# Fitting a nanobody to elongation factor Ts

The surface this nanobody covers on Lysobacter elongation factor Ts is one face of a helix and the loops on either side. It combines a largely nonpolar patch with a cluster of charged residues. Every structure and outcome here comes from computation, and none from a binding measurement.

Target sequence: MFHPHRCIHTYVHQHRIGALVEFGLSTDFAARTDEFAEFAREVSLQVAAMAPVDVAALLAQPSIKRADATIGELLAVLSAQLGEPVAVTRFVRWSVEDAPVRQEEPDPSHPTASAATLRAAS

Starting binder: QWQLVESGGGLVQAGGSLRLSCTASGFTISSYAMGWYRQTAGNEREWVAFIGRSGGTFYADSVKGRFTISRDNAKNTVYLQMNSLKPEDTAVYYCATYAELGVYPDSWGQGTPVTVSS

Modelled complex:
Amino acid sequence: MFHPHRCIHTYVHQHRIGALVEFGLSTDFAARTDEFAEFAREVSLQVAAMAPVDVAALLAQPSIKRADATIGELLAVLSAQLGEPVAVTRFVRWSVEDAPVRQEEPDPSHPTASAATLRAAS
Amino acid sequence: QWQLVESGGGLVQAGGSLRLSCTASGFTISSYAMGWYRQTAGNEREWVAFIGRSGGTFYADSVKGRFTISRDNAKNTVYLQMNSLKPEDTAVYYCATYAELGVYPDSWGQGTPVTVSS
């Protein structure tokens, strides 16, 4: 399903753990509701606390706030409340406890896309 | 062929109670989240209640404390217990299943009408 409206919510814990979560919505009005704002805060905290590996894993996790429901089920309830589909499209999570991304040394005969990406960024 | 059949609707006085049932065939309700919706003439369907696969229950603010969703997996049936009914609860009630998260329900029943008289 297409998401013509997108927004980003964040959570940062004590300058040590940060999460960015992108949501997709059908209308800009839905993005401004209190119901959506509360859900977006909860998902941002969930990503920071539980470190899901991808969106599918996030949606399958039991919610910290409502352990009898998954994040995906809370998303379905929110979509029902708003009368339109809402999606979590992507997220990133960083922690100072994680190892920084290493630059790979390029193989002179077969440079990797990762090495090319890191070289461009540095 | 997936089918949902609602029953239990009827005429009831304000303050009364009804129990709606929704029996599924062609699929197992324990594999899906289920919900109840209602519709009045000239309006879009309004969400009423949701039950997740893990048993979590959720309600629209207008029915919270008065309505209870439950399921019996052995009977492949979802229930909506409606207590303290009000005239504004008058609607056609629909059972629905959610095959995919983050989307509208995929399958609906034909509905069961409920009328609450004052």

Numbering is sequential along each chain and follows no antibody scheme. At the start, the binder's framework Trp47, CDR2 Phe50 and Phe58, and CDR3 Tyr98 rest on the helix. CDR2 also hydrogen-bonds to target Arg66, Asp68 and Glu73, while CDR3 Tyr104 meets target Pro85. Each trial alters the current lead and is compared with it.

## Trial 1

Problem: G102T puts threonine at a CDR3 position where glycine has no steady contact with the target. What happens?

Solution: The result is a large predicted loss, and the variant cannot be placed reliably on the target. Glycine may permit a loop shape that a branched side chain resists.

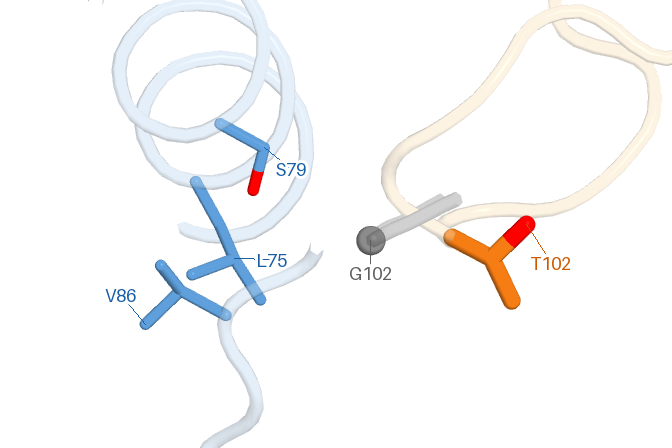
G102T near target Leu75, Ser79 and Val86, with the old residue gray, the new one orange and the target's residues blue. In every panel, a dashed line is a polar contact in that particular model; a bond that most other predictions lack is treated as absent in the text.

## Trial 2

Problem: Binder Phe58 packs against target Arg66, Ala69, Leu74 and Val77. What comes of adding a hydroxyl with F58Y?

Solution: It brings a predicted loss, with an uncertain binding position. The hydroxyl may be awkward to accommodate among mostly nonpolar neighbors.

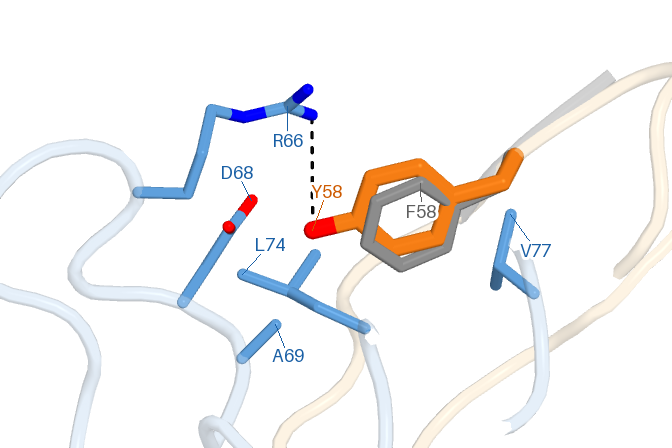
F58Y with target Arg66, Asp68, Ala69, Leu74 and Val77.

## Trial 3

Problem: Binder Leu101, in CDR3, makes no lasting target contact. How does its isomer fare in L101I?

Solution: A predicted loss follows, and no dependable complex emerges. The contacts do not explain this, though branching nearer the backbone could alter the loop.

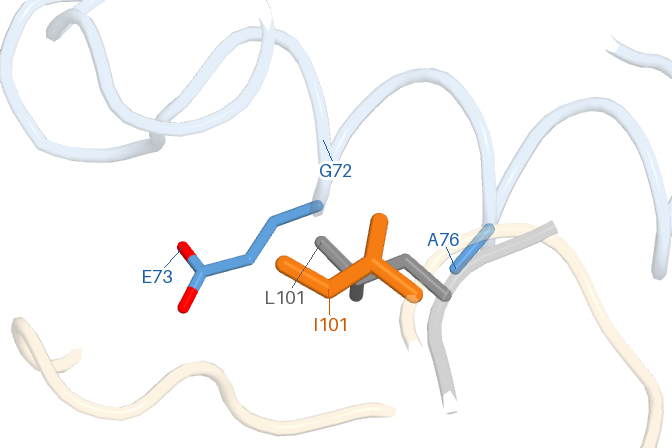
L101I near target Gly72, Glu73 and Ala76.

## Trial 4

Problem: F58I replaces the binder ring lying against target Arg66, Ala69, Leu74 and Val77 with a smaller hydrophobic group. What is the effect?

Solution: The predicted loss is large, and the placement becomes unreliable. Isoleucine probably cannot cover the patch as a flat ring does.

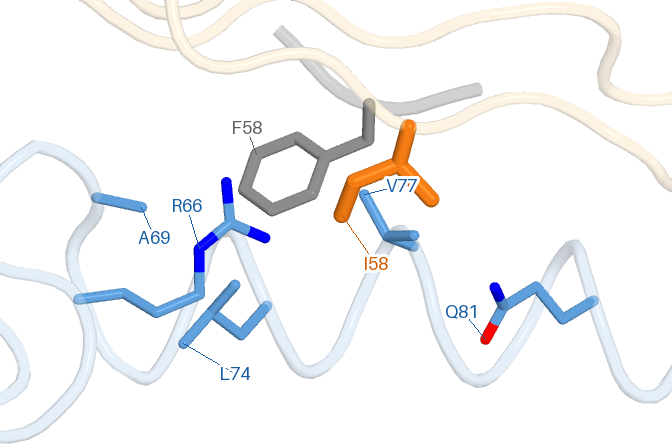
F58I with target Arg66, Ala69, Leu74, Val77 and Gln81.

## Trial 5

Problem: Binder Gly102 has no regular partner on the target. What does the long, polar side chain of G102Q do?

Solution: It causes a large predicted loss and leaves the binding mode unresolved. Since threonine also fares badly, the loop may need glycine's flexibility or small size.

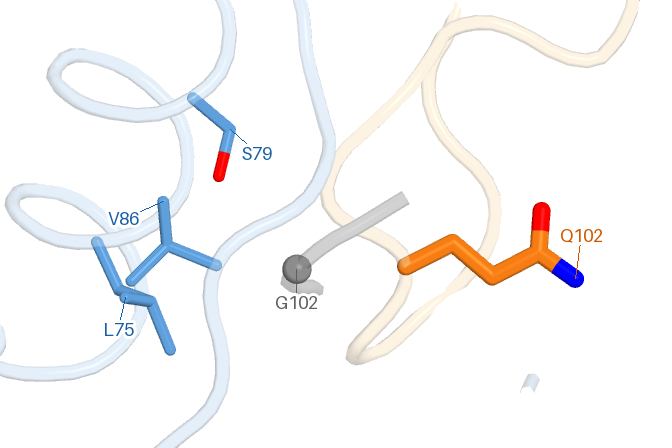
G102Q laid onto the current lead's pose, near target Leu75, Ser79 and Val86.

## Trial 6

Problem: F58D places an acid where the binder's ring meets target Arg66, Ala69, Leu74 and Val77. How does it compare?

Solution: This is a large predicted loss, without a trustworthy pose. Any attraction to the arginine probably cannot repay removing the ring and setting a charge beside nonpolar residues.

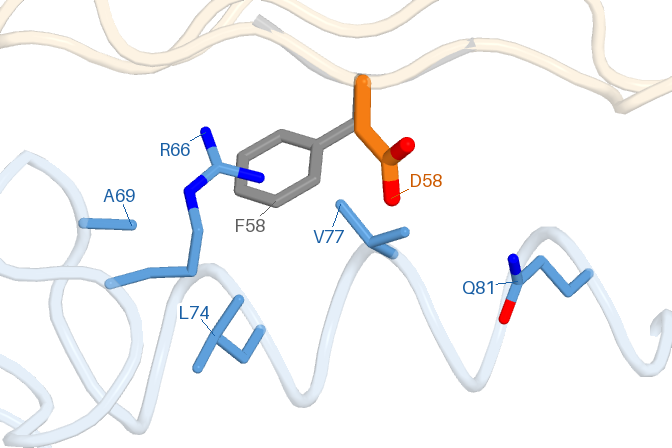
F58D laid onto the current lead's pose, with target Arg66, Ala69, Leu74 and Val77.

## Trial 7

Problem: Binder Gly52, in CDR2, only grazes target Glu73. What happens when G52K adds a positive charge?

Solution: A large predicted loss results, with no clear docking position. Lysine is probably too long for the space between CDR2 and the target, despite the nearby acids.

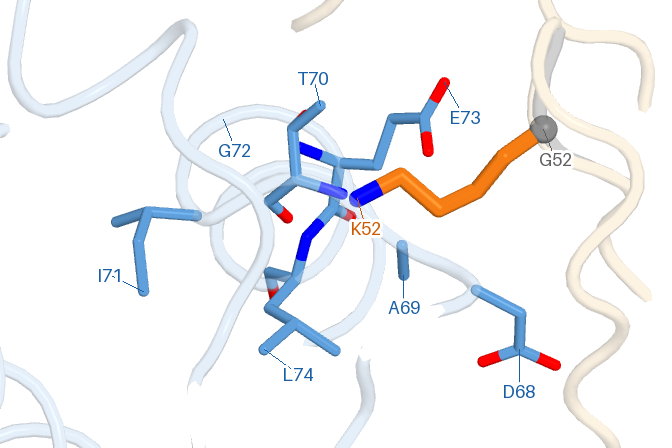
G52K laid onto the current lead's pose, with target Asp68 through Leu74.

## Trial 8

Problem: Binder Gly56, in CDR2, shares a backbone-to-backbone hydrogen bond with target Asp68. What follows from G56N?

Solution: The change gives a large predicted loss and an uncertain complex. This close backbone approach may rely on a conformation that glycine adopts most easily.

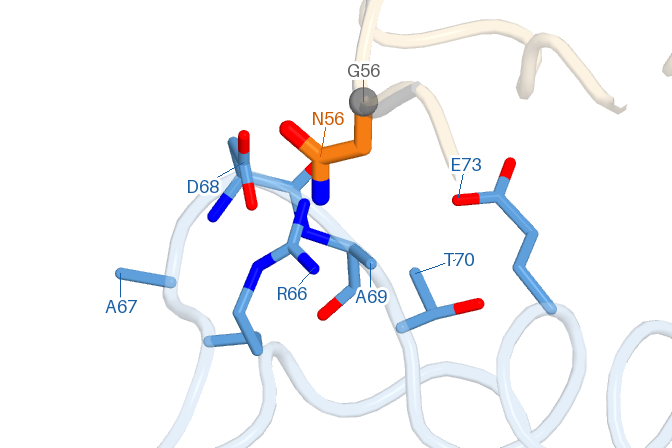
G56N laid onto the current lead's pose, near target Arg66 through Thr70 and Glu73.

## Trial 9

Problem: G56S puts serine in place of the same binder glycine, whose backbone bonds to target Asp68. How does this smaller substitute do?

Solution: Again the predicted loss is large, and no reliable placement is found. Even a short side chain seems to disturb this turn.

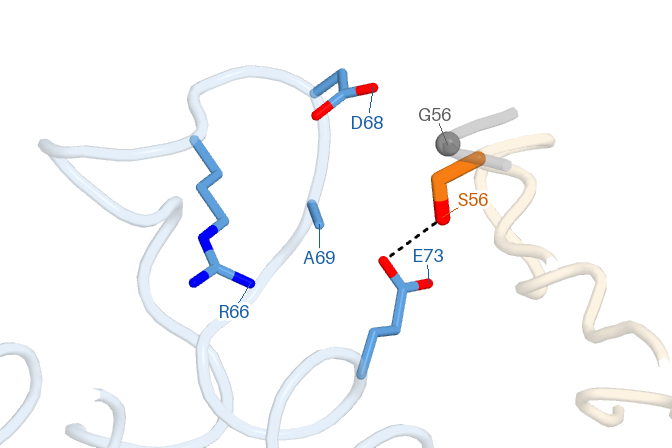
G56S with target Arg66, Asp68, Ala69 and Glu73.

## Trial 10

Problem: Binder Tyr104 rests on target Pro85. What is the effect of trading its ring for a flexible amide in Y104Q?

Solution: The outcome is a predicted loss, with the pose in doubt. In this design, the ring against proline may help to steady CDR3.

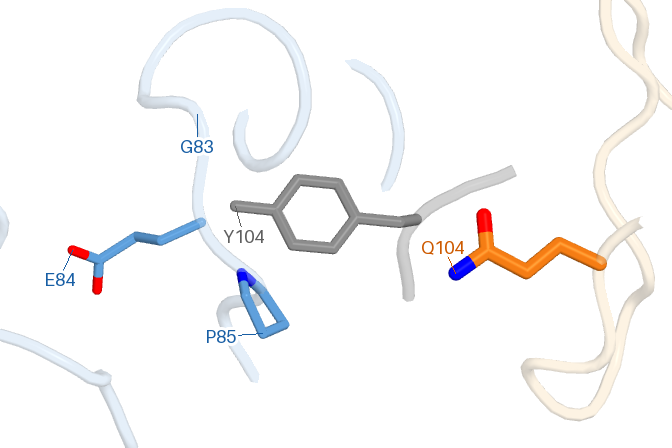
Y104Q laid onto the current lead's pose, with target Gly83, Glu84 and Pro85.

## Trial 11

Problem: Binder Ser54, in CDR2, lightly brushes target Asp68 and Glu73. What happens when S54A removes its hydroxyl?

Solution: There is a predicted gain, and S54A becomes part of the current lead. Binder Ala54 packs against target Asp68. A methyl group may fit more easily than a hydroxyl that forms no hydrogen bond to the target.

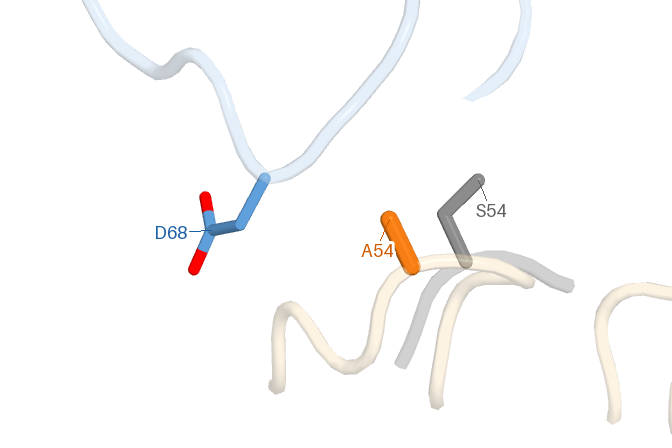
S54A beside target Asp68.

## Trial 12

Problem: With S54A in place, binder Phe58 still contacts target Arg66, Ala69, Leu74 and Val77. How does F58Y fare here?

Solution: It yields a predicted loss. The tyrosine keeps those contacts and adds a hydrogen bond to target Arg66, so the contacts alone do not explain the result. Partly burying the hydroxyl may cost more than the bond returns.

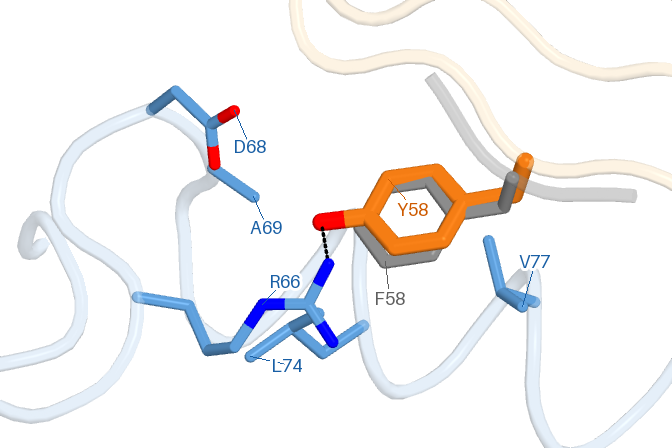
F58Y among target Arg66, Asp68, Ala69, Leu74 and Val77.

## Trial 13

Problem: Binder Gly52 makes only glancing contact with target Glu73. What does a short polar side chain do in G52S?

Solution: It produces a large predicted gain, and the current lead now carries G52S + S54A. Binder Ser52 hydrogen-bonds to the backbone of target Asp68 and packs against target Ala69 and Glu73. Elsewhere, binder Ala33 reaches target Glu73, and binder Leu101 reaches target Leu59. Serine appears to fill a gap too small for lysine, perhaps seating the whole binder better.

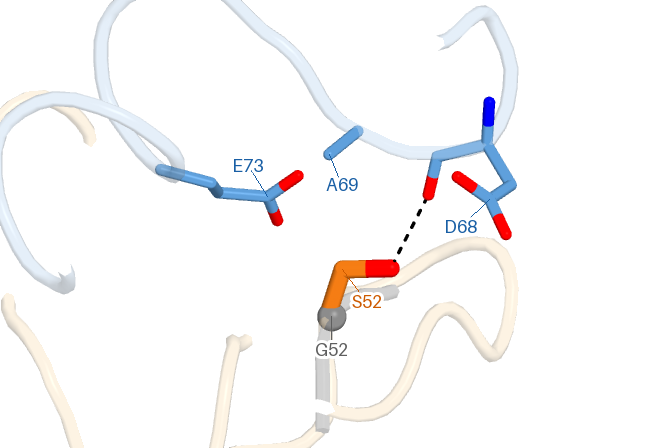
G52S with target Asp68, Ala69 and Glu73.

## Trial 14

Problem: In the G52S + S54A design, binder Phe58 sits against target Arg66, Ala69, Leu74 and Val77. What does F58Y do now?

Solution: Once more it gives a predicted loss. The tyrosine hydrogen-bonds to target Asp68 but no longer packs against target Arg66. Binder Thr57 loses its backbone bond to that arginine, and binder Ser52 its packing with target Glu73. Satisfying the hydroxyl may pull CDR2 out of position.

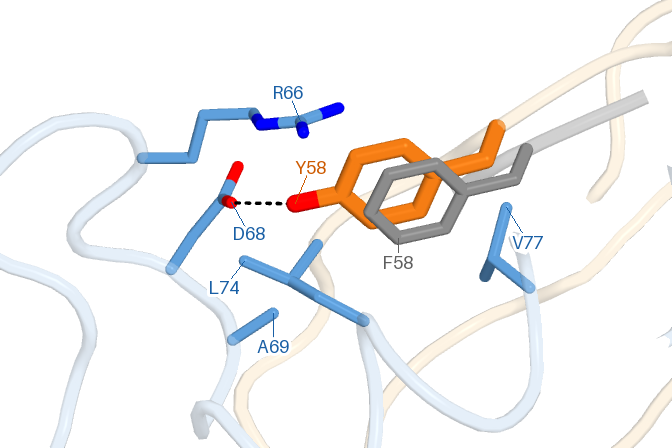
F58Y beside target Arg66, Asp68, Ala69, Leu74 and Val77.

## Trial 15

Problem: Binder Val103, in CDR3, lies against target Leu75 and Ala76. What comes of enlarging it with V103Y?

Solution: The prediction is essentially unchanged, so the current lead keeps valine. The tyrosine touches target Met1, Ser79 and Pro85 instead, apparently an even exchange.

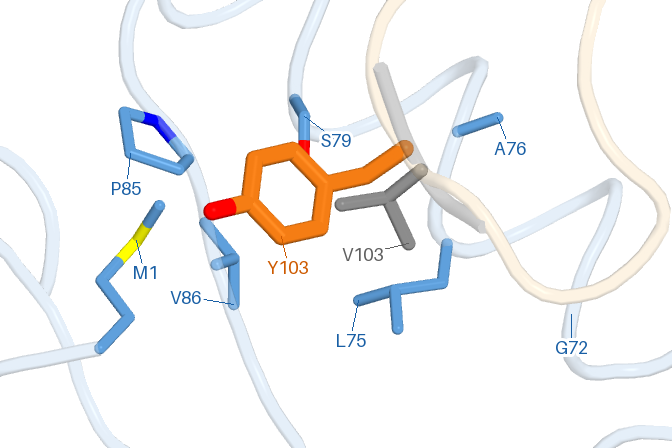
V103Y with target Met1, Leu75, Ala76, Ser79 and Pro85.

## Trial 16

Problem: In the current lead, binder Gly56 just skims target Arg66 and Asp68. How does G56S compare in this setting?

Solution: A predicted loss results. The serine hydrogen-bonds to both residues and packs against the aspartate. However, binder Thr57 gives up its backbone bond to target Arg66, and binder Phe58 its contact with target Ala69. The side chain seems to gain its bonds by displacing its neighbors.

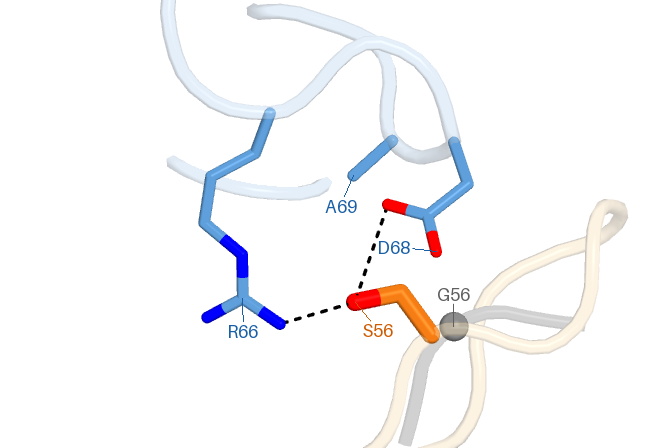
G56S beside target Arg66, Asp68 and Ala69.

## Trial 17

Problem: Binder Tyr104 still leans on target Pro85. What does Y104Q do alongside G52S + S54A?

Solution: This time it brings a predicted gain and is carried forward. The glutamine keeps the contact with target Pro85, which binder Val103 now also touches. With CDR2 better anchored, the ring may be dispensable, and a slimmer side chain may let CDR3 settle closer.

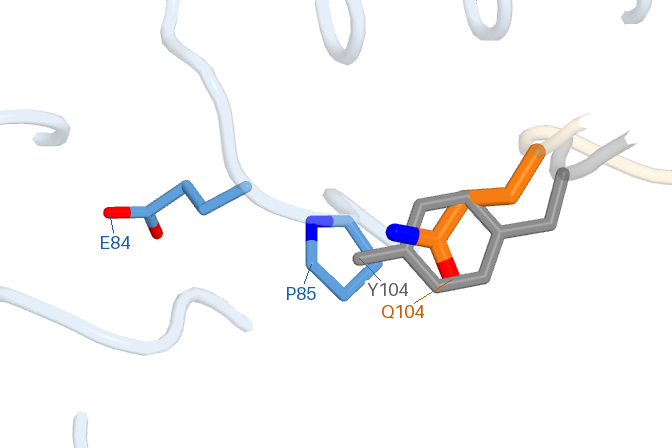
Y104Q beside target Glu84 and Pro85.

## Trial 18

Problem: Binder Val103 now contacts target Leu75, Ala76, Ser79 and Pro85. What is the effect of V103G?

Solution: The predicted loss is large. The binder adopts a different pose, in which the glycine merely grazes target Pro62. Valine and tyrosine both supply nonpolar bulk here, which probably holds CDR3 on this site.

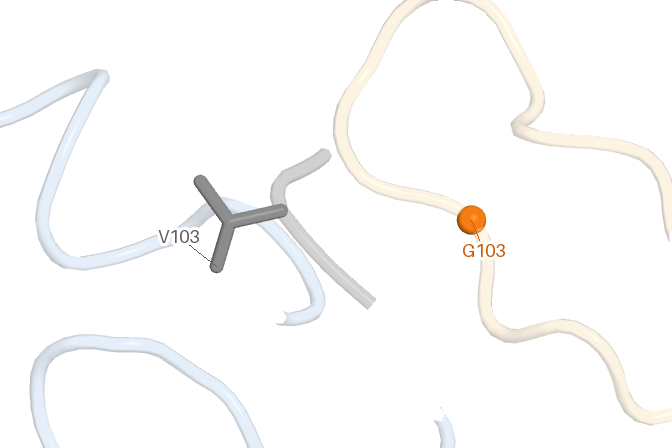
V103G, with the current lead laid onto the variant's pose and no target residue near enough to draw.

## The final design

The best design carries G52S + S54A + Y104Q. It shows a large predicted gain over the start, and its interface is modelled with confidence.

Final sequence: QWQLVESGGGLVQAGGSLRLSCTASGFTISSYAMGWYRQTAGNEREWVAFISRAGGTFYADSVKGRFTISRDNAKNTVYLQMNSLKPEDTAVYYCATYAELGVQPDSWGQGTPVTVSS

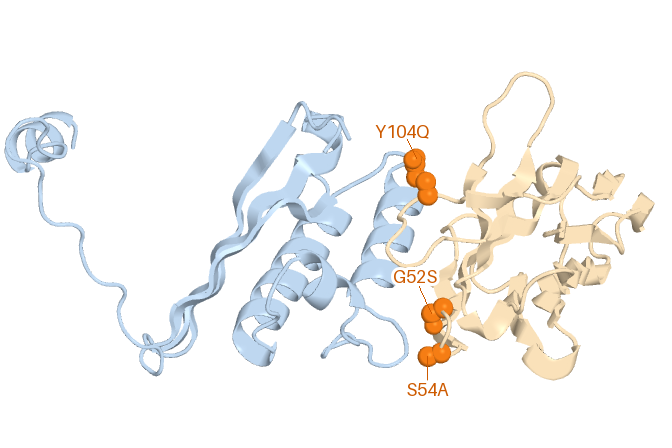
The whole final complex, with the target pale blue, the binder pale orange and the side chains changed by G52S + S54A + Y104Q as orange spheres.

## What this target wants from a binder

The predictions favor aromatic cover for the target helix, supplied by binder Trp47, Phe50, Phe58 and Tyr98 around target Ala76 and Val77. Of these, only position 58 is varied, and it prefers phenylalanine to tyrosine, isoleucine or aspartate.

Near target Arg66, Asp68 and Glu73, they favor a close-fitting CDR2 that keeps the backbone hydrogen bonds of binder Arg53, Gly56 and Thr57. Small residues suit this fit: serine at 52, alanine at 54 and glycine at 56. In the final model, binder Arg53 also forms a salt bridge with target Glu73.

In CDR3, they favor leucine at 101, which ends up against target Ala56 and Leu59, glycine at 102, and valine or tyrosine at 103. Glutamine at 104 helps only in the design that already has G52S + S54A, so a change can deserve a second trial once the interface has shifted.

The predictions argue against a long side chain at binder position 52, replacing glycine at 56 or 102, and removing the side chain at 103. They also disfavor new hydrogen bonds at 56 or 58 that come at the expense of neighboring contacts.